# Mutating a minibinder against a sugar-binding domain-containing protein

The target is a sugar-binding domain-containing protein from Alphaproteobacteria.

Target sequence: MSSADLCQALRREPALERQFDMIRQARTIVFGLGGLGPESTIRFADIATDEEIDAYGEDGAKAVLICRFLDEEGNQITREFDKRMMGIELDELRAIPRRLCVAGGLSKLEAIRATLKGGYATHFVTDLETARALLKG

Starting binder: GGHYLLAFAIALNADGEDGPEQMEFVKEQLKEMIKQNDPAGSKEMLRGVRDIVKELIKDEESDDDPDEAELAALKAFLAVLEELLA

The two are predicted to dock like this:
């Protein structure tokens, strides 16, 4: 199941609704992130149109995590799509004490920086090349 | 890419009855992520996650008042990671 299937399909199944409740009660979460580029899985997930995603980009979005959008300072950008997304809110994510973010690739540097600036991760896992790029800049 | 969203990996475990079902779901998500992305790169990052999870377990076991539900969830997740990385 792709990350997009998690965000959209889950709200309609009872077992998946239990998963959201478990996340809200969790003390540890492991999660990924993406950018807004044409390769981003959010575009292939059939949960938002390319036009909707592009609108976030025009507003300054640099990262997508748990189907929510962040600008370069880690602040959430909210549009109509967010109101119909039934998943976890960013404040609920931040309430989880241990937040392990896993992400890599030079195309994701802006998204990673935004996520880290926003305080969404307590631990971060990446590859060496990405880590070196983050330290330089 | 953003191909490896792991939103549900440790999202439990006050309810042991749902724990195995959740871990099976997590395992299938991780298998799909490895399969659809750079498998070697994905596994390398999951080894980093495993190392962190081992550290978290160690810290919790050392606590004067360990959270047994959290410890069980971390150990269940570790078992999934060990299976996938074997």
């Amino acid at each position: 199941m792709s990350s997009a299937d998690l965000c959209q399909a889950l709200r309609r199944e009872p077992a998946l609704e239990r998963q959201f409740d478990m996340i809200r009660q969790a003390r540890t979460i492991v999660f990924g992130l993406g950018g807004l580029g044409p390769e981003s899985t959010i575009r292939f997930a059939d949960i938002a149109t390319d036009e909707e995603i592009d609108a976030y980009g025009e507003d300054g979005a640099k990262a997508v995590l748990i189907c929510r959008f962040l600008d370069e300072e880690g602040n959430q950008i909210t549009r109509e799509f967010d109101k119909r997304m039934m998943g976890i809110e960013l404040d609920e994510l931040r309430a989880i004490p241990r937040r392990l973010c896993v992400a890599g690739g030079l195309s994701k540097l802006e998204a990673i920086r935004a996520t880290l600036k926003g305080g969404y991760a307590t631990h971060f896992v990446t590859d060496l090349e990405t880590a070196r790029a983050l330290l330089k800049g | 890419g953003g191909h490896y969203l792991l939103a549900f990996a440790i999202a439990l475990n006050a309810d042991g009855e749902d724990g195995p079902e959740q871990m099976e779901f997590v395992k299938e998500q991780l298998k799909e992520m490895i399969k659809q992305n750079d498998p070697a790169g994905s596994k390398e990052m999951l080894r980093g996650v495993r190392d962190i999870v081992k550290e978290l377990i160690k810290d919790e076991e050392s606590d004067d008042d360990p959270d047994e539900a959290e410890l069980a969830a971390l150990k269940a997740f570790l078992a999934v990671l060990e299976e996938l990385l074997a």

All structures here, and every gain, loss or tie, are computed rather than measured.

## L5I/I10D/E21P/D67E

Should we expect L5I/I10D/E21P/D67E to boost binding? No, expect a large decline from the parent, the best design so far. The pose shifts, and binder Ile5 finds new contacts with target Ile23, Ile29 and Ile66. However, D67E loses a salt bridge to target Arg27, and I10D puts a charge where isoleucine brushed the target's Thr28–Val30 strand. Binder position 21 makes no lasting contact either way.

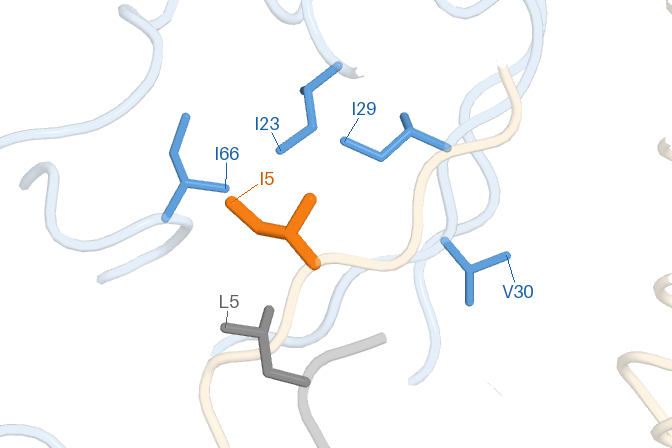
L5I near target Ile23, Ile29 and Ile66, with the old binder laid onto the new pose (old side chain gray, new orange, target blue). In every panel, a dashed line is a polar contact in that particular model; the description keeps to bonds found in a majority of the models.

## G1S/G2P/H3N/E70V

Does G1S/G2P/H3N/E70V weaken or strengthen binding? It greatly weakens predicted binding. Binder Glu70 hydrogen-bonds to target Thr28 and pairs with Arg98, whereas valine keeps only the packing against Arg27. Losing that carboxylate is a plausible cause, since the other mutated positions only graze the target.

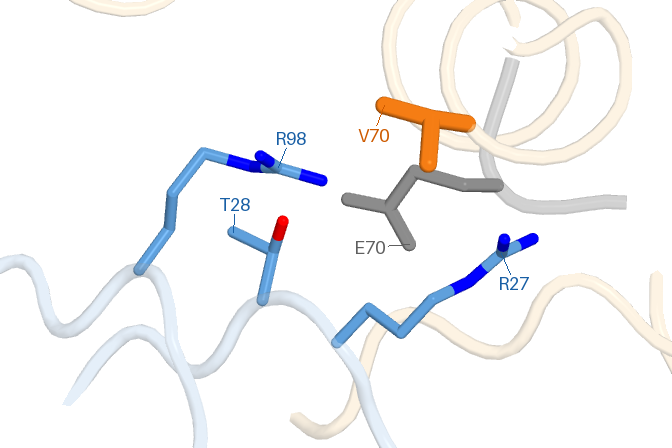
E70V beside target Arg27, Thr28 and Arg98.

## A7P/L12F/V49T

Is A7P/L12F/V49T predicted to improve on the parent? No, it is a step backward. Binder Phe12 gains packing and a backbone hydrogen bond with target Thr28, while position 7 stays unengaged. V49T loosens contact with target Val125, suggesting that a hydroxyl suits this nonpolar patch poorly.

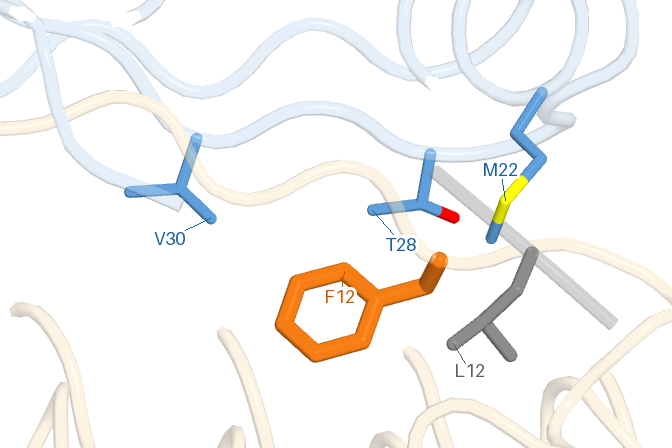
L12F with target Met22, Thr28 and Val30.

## Y4F/A11M/E32F/D67W

Is Y4F/A11M/E32F/D67W a better, worse or equivalent binder? It is modelled as worse. Binder Met11 adds target Met22 to alanine's contact with Ile23, but Trp67 lies against target Arg27 without the former salt bridge. Neither new phenylalanine engages the target, and no single mutation can be blamed.

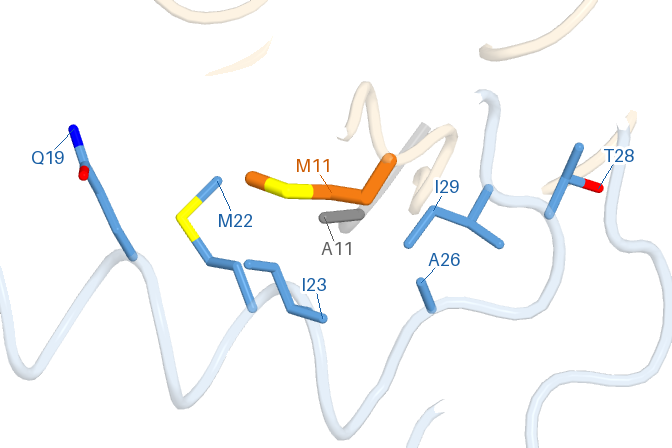
A11M among target Met22, Ile23 and Ala26.

## L12W/G48K/D67W/L74N

Does L12W/G48K/D67W/L74N raise binding? It doesn't; predicted binding falls steeply. The mutant cannot be placed reliably, so its contacts are unknown. In the parent, Leu12, Gly48 and Leu74 skim target Ala26, Val125 and Thr28, respectively. Added bulk or polarity might disturb that fit or the binder's fold.

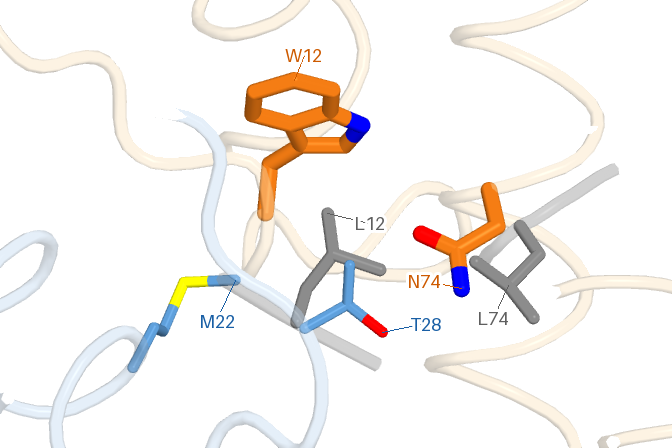
L12W and L74N near target Met22 and Thr28.

## H3R/L5Q/L6K/A11N

Should we expect a boost from H3R/L5Q/L6K/A11N? No, expect a sharp drop. Binder Gln5 gains contact with target Leu33 and a hydrogen bond to Thr41, while positions 3 and 6 remain marginal. A11N gives up packing against target Ile23, perhaps because an amide is a poor partner for that hydrophobic side chain.

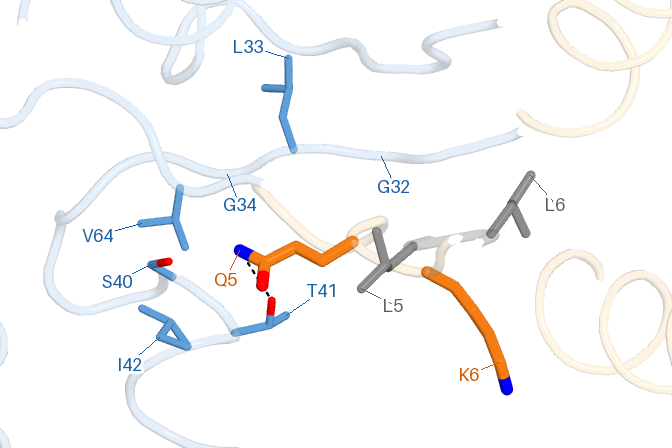
L5Q and L6K near target Gly32, Leu33 and Thr41.

## H3Q/F77Y

Does H3Q/F77Y strengthen binding or weaken it? Neither; predicted binding is about steady, and the parent stays. Binder Gln3 is as peripheral as histidine, and Tyr77 rests on target Val30 as phenylalanine does. The extra hydroxyl appears tolerated.

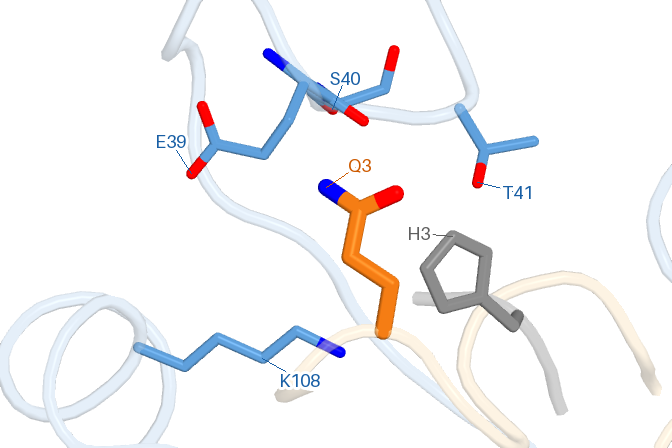
H3Q near target Thr41 and Lys108, with the old binder laid onto the new pose.

## F8V/A11I/L74N

Is F8V/A11I/L74N an improvement? No, it is a large predicted setback, with no trustworthy pose to explain it. The parent's Phe8 grazes target Val30, and its Ala11 sits against Ile23, where a branched replacement may fit badly. L74N has now appeared in two heavy losses, though never alone.

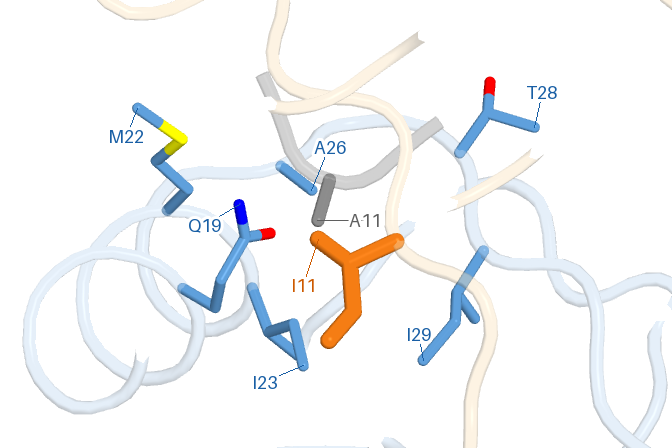
A11I laid onto the parent's pose, near target Met22, Ile23 and Ile29.

## L12G/E70K

How does L12G/E70K rate: better, worse or equivalent? It is computed to be much worse, and its placement is uncertain. E70K reverses the binder's charge beside target Arg27 and Arg98, so repulsion is a reasonable guess. Glycine at position 12 may also slacken the binder's loop.

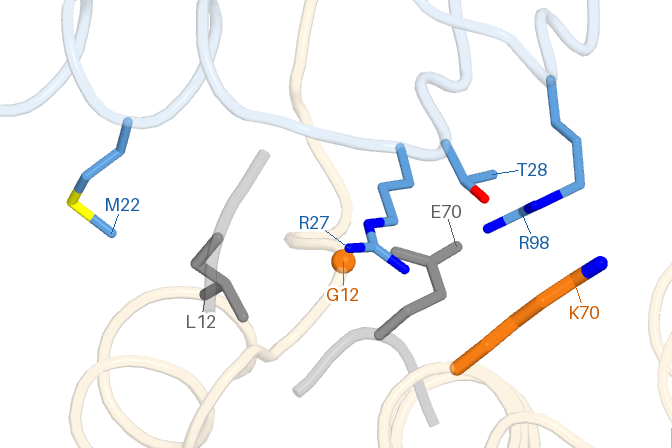
E70K and L12G with target Arg27, Thr28 and Arg98.

## A11V/D18E/F77A

Does A11V/D18E/F77A increase binding? No, it lowers predicted binding greatly, again without a dependable pose. F77A removes the ring that meets target Val30, and A11V adds branching beside target Ile23. Either seems a likelier cause than changing binder Asp18, which has no stable target contact.

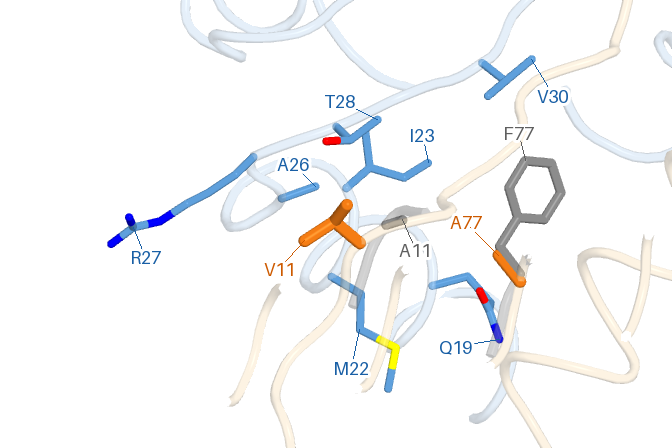
A11V and F77A laid onto the parent's pose, near target Ile23 and Val30.

## L5D/L56F/D67N

Should we expect L5D/L56F/D67N to help binding? Yes, a boost is predicted, and this mutant becomes the parent. Unlike the unengaged leucine, binder Asp5 hydrogen-bonds to target Thr41 and forms a salt bridge with Lys108. Binder Phe56 extends leucine's contact with target Arg98 to Thr28, Leu100 and His123, as a broad ring can. Asn67 still touches target Arg27 without the salt bridge, so that bridge seems dispensable here.

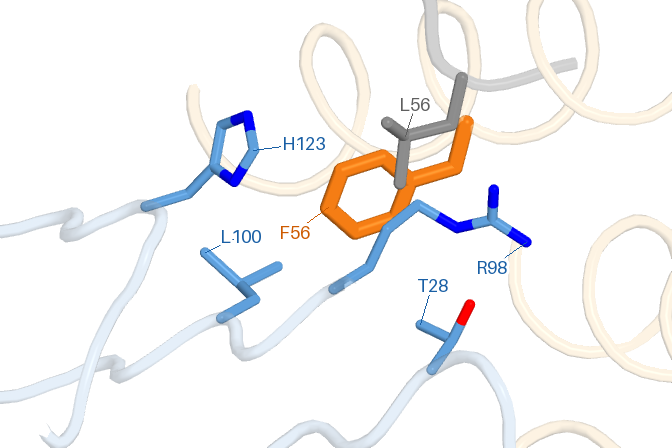
L56F against target Thr28, Arg98, Leu100 and His123.

## L6I/I10V/A14L/D65F

Does L6I/I10V/A14L/D65F weaken or strengthen binding? Neither; the prediction hardly moves, and the mutations are dropped. Binder position 6 still meets target Val102, and position 65 still only brushes Arg27. Binder Val10 keeps the backbone hydrogen bond to target Val30 but loses packing there, which Leu14's firmer contact with target Met22 may offset.

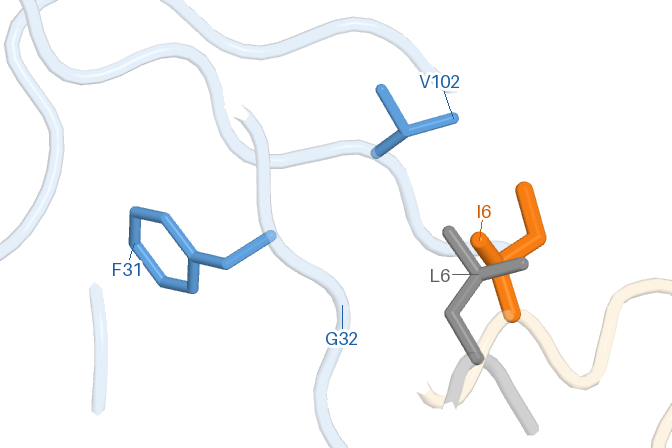
L6I beside target Phe31, Gly32 and Val102.

## A9P/I10L

Is A9P/I10L predicted to beat the parent? Yes, it is an improvement, and both mutations carry forward. Binder Pro9 trades alanine's contact with target Phe31 for Ile29 and Ile66, while Leu10 preserves the backbone bond to target Val30. Proline may both fill a hydrophobic spot and stiffen the loop, though its effect is not isolated.

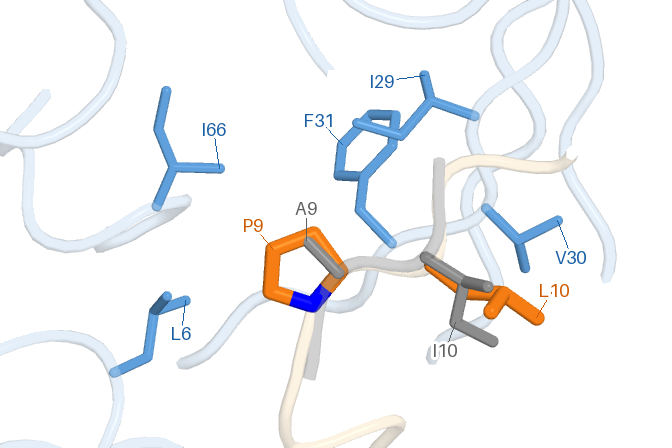
A9P and I10L along target Ile29, Val30, Phe31 and Ile66.

## P9A/I52L

Is P9A/I52L better, worse or equivalent? It is a worse binder by prediction, so the parent stands. Restoring binder Ala9 loosens the packing on target Ile29 and Ile66. Binder Leu52 retains target His123 but loses Leu100, hinting that shape matters as well as hydrophobicity.

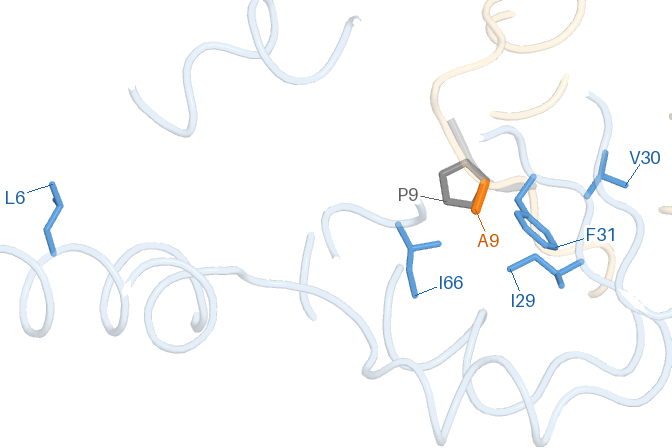
P9A near target Ile29, Phe31 and Ile66.

## F25H/I52E/F56L

Does F25H/I52E/F56L raise binding? It doesn't; modelled binding drops sharply. Binder Leu56 lacks the ring's contacts with target Thr28 and Leu100. I52E leaves target His123 and sets a carboxylate against Leu100 and Val125, probably a costly place for a charge. Binder His25 gains only a glancing contact with target Gln19.

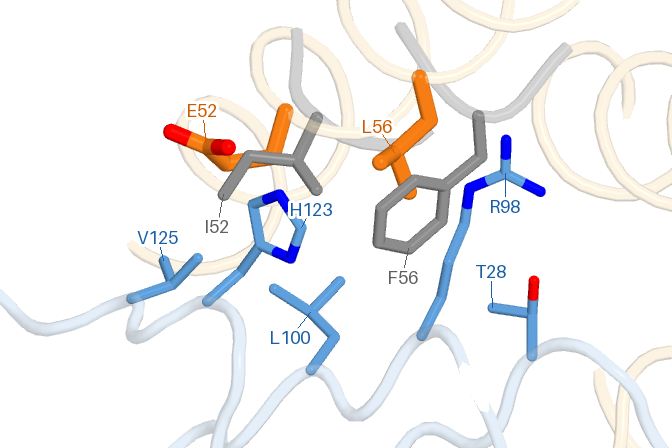
F56L and I52E with target Arg98, Leu100, His123 and Val125.

## H3N/L6G/L12M/G41E

Should we expect H3N/L6G/L12M/G41E to boost binding? Yes, a gain is predicted, and all four mutations are kept. Binder Asn3 gains a hydrogen bond to target Thr41, and Met12 retains the backbone bond to Thr28. As binder Gly6 relinquishes target Val30 and Phe31, binder Phe8 takes over, suggesting a rearranged loop. Binder Glu41 lands near the like-charged target Asp127, so it may be merely tolerated.

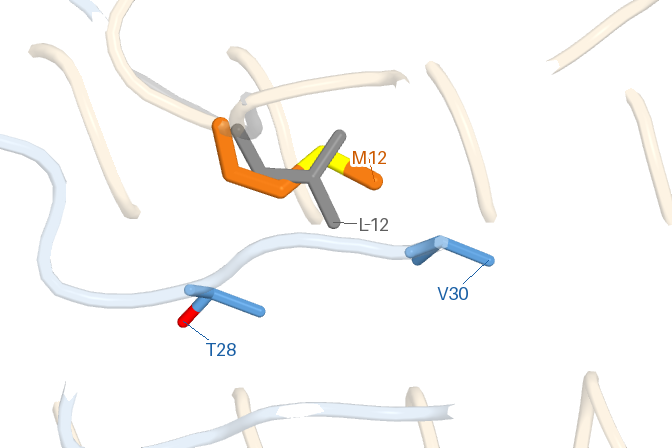
L12M beside target Thr28 and Val30.

## H3N/L5D/L6G/A9P/I10L/L12M/G41E/L56F/D67N

Together, the retained mutations give the best design overall, predicted to bind far better than the start through a confidently modelled interface.

Final binder: GGNYDGAFPLAMNADGEDGPEQMEFVKEQLKEMIKQNDPAESKEMLRGVRDIVKEFIKDEESDDDPNEAELAALKAFLAVLEELLA

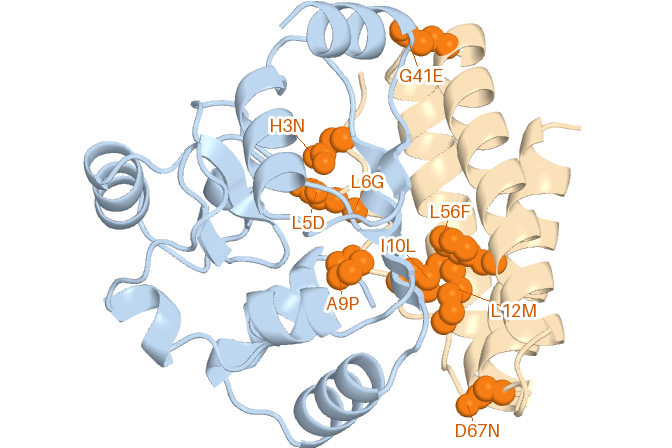
The final complex, with the target pale blue, the binder pale orange and mutated side chains as orange spheres.

What does this target want? Because mutations always come in groups here, the preferences are inferences. The predictions favor a binder loop running along the target's Thr28–Phe31 strand, with backbone hydrogen bonds from nonpolar residues at 10 and 12, and packing from Phe8, Pro9 and a small Ala11. Short polar side chains at binder positions 3 and 5, asparagine and aspartate, suit target Thr41.

On the binder's helices, the predictions favor hydrophobic Met45, Val49, Ile52 and aromatic Phe56 over target Leu100, Val102, His123 and Val125. Acidic binder residues at 59, 60 and 70 complement target Arg27 and Arg98. The predictions discourage enlarging binder Ala11, putting polar groups at 10, 49, 52 or 74, removing the rings at 8, 56 or 77, and giving up the negative charge at 70.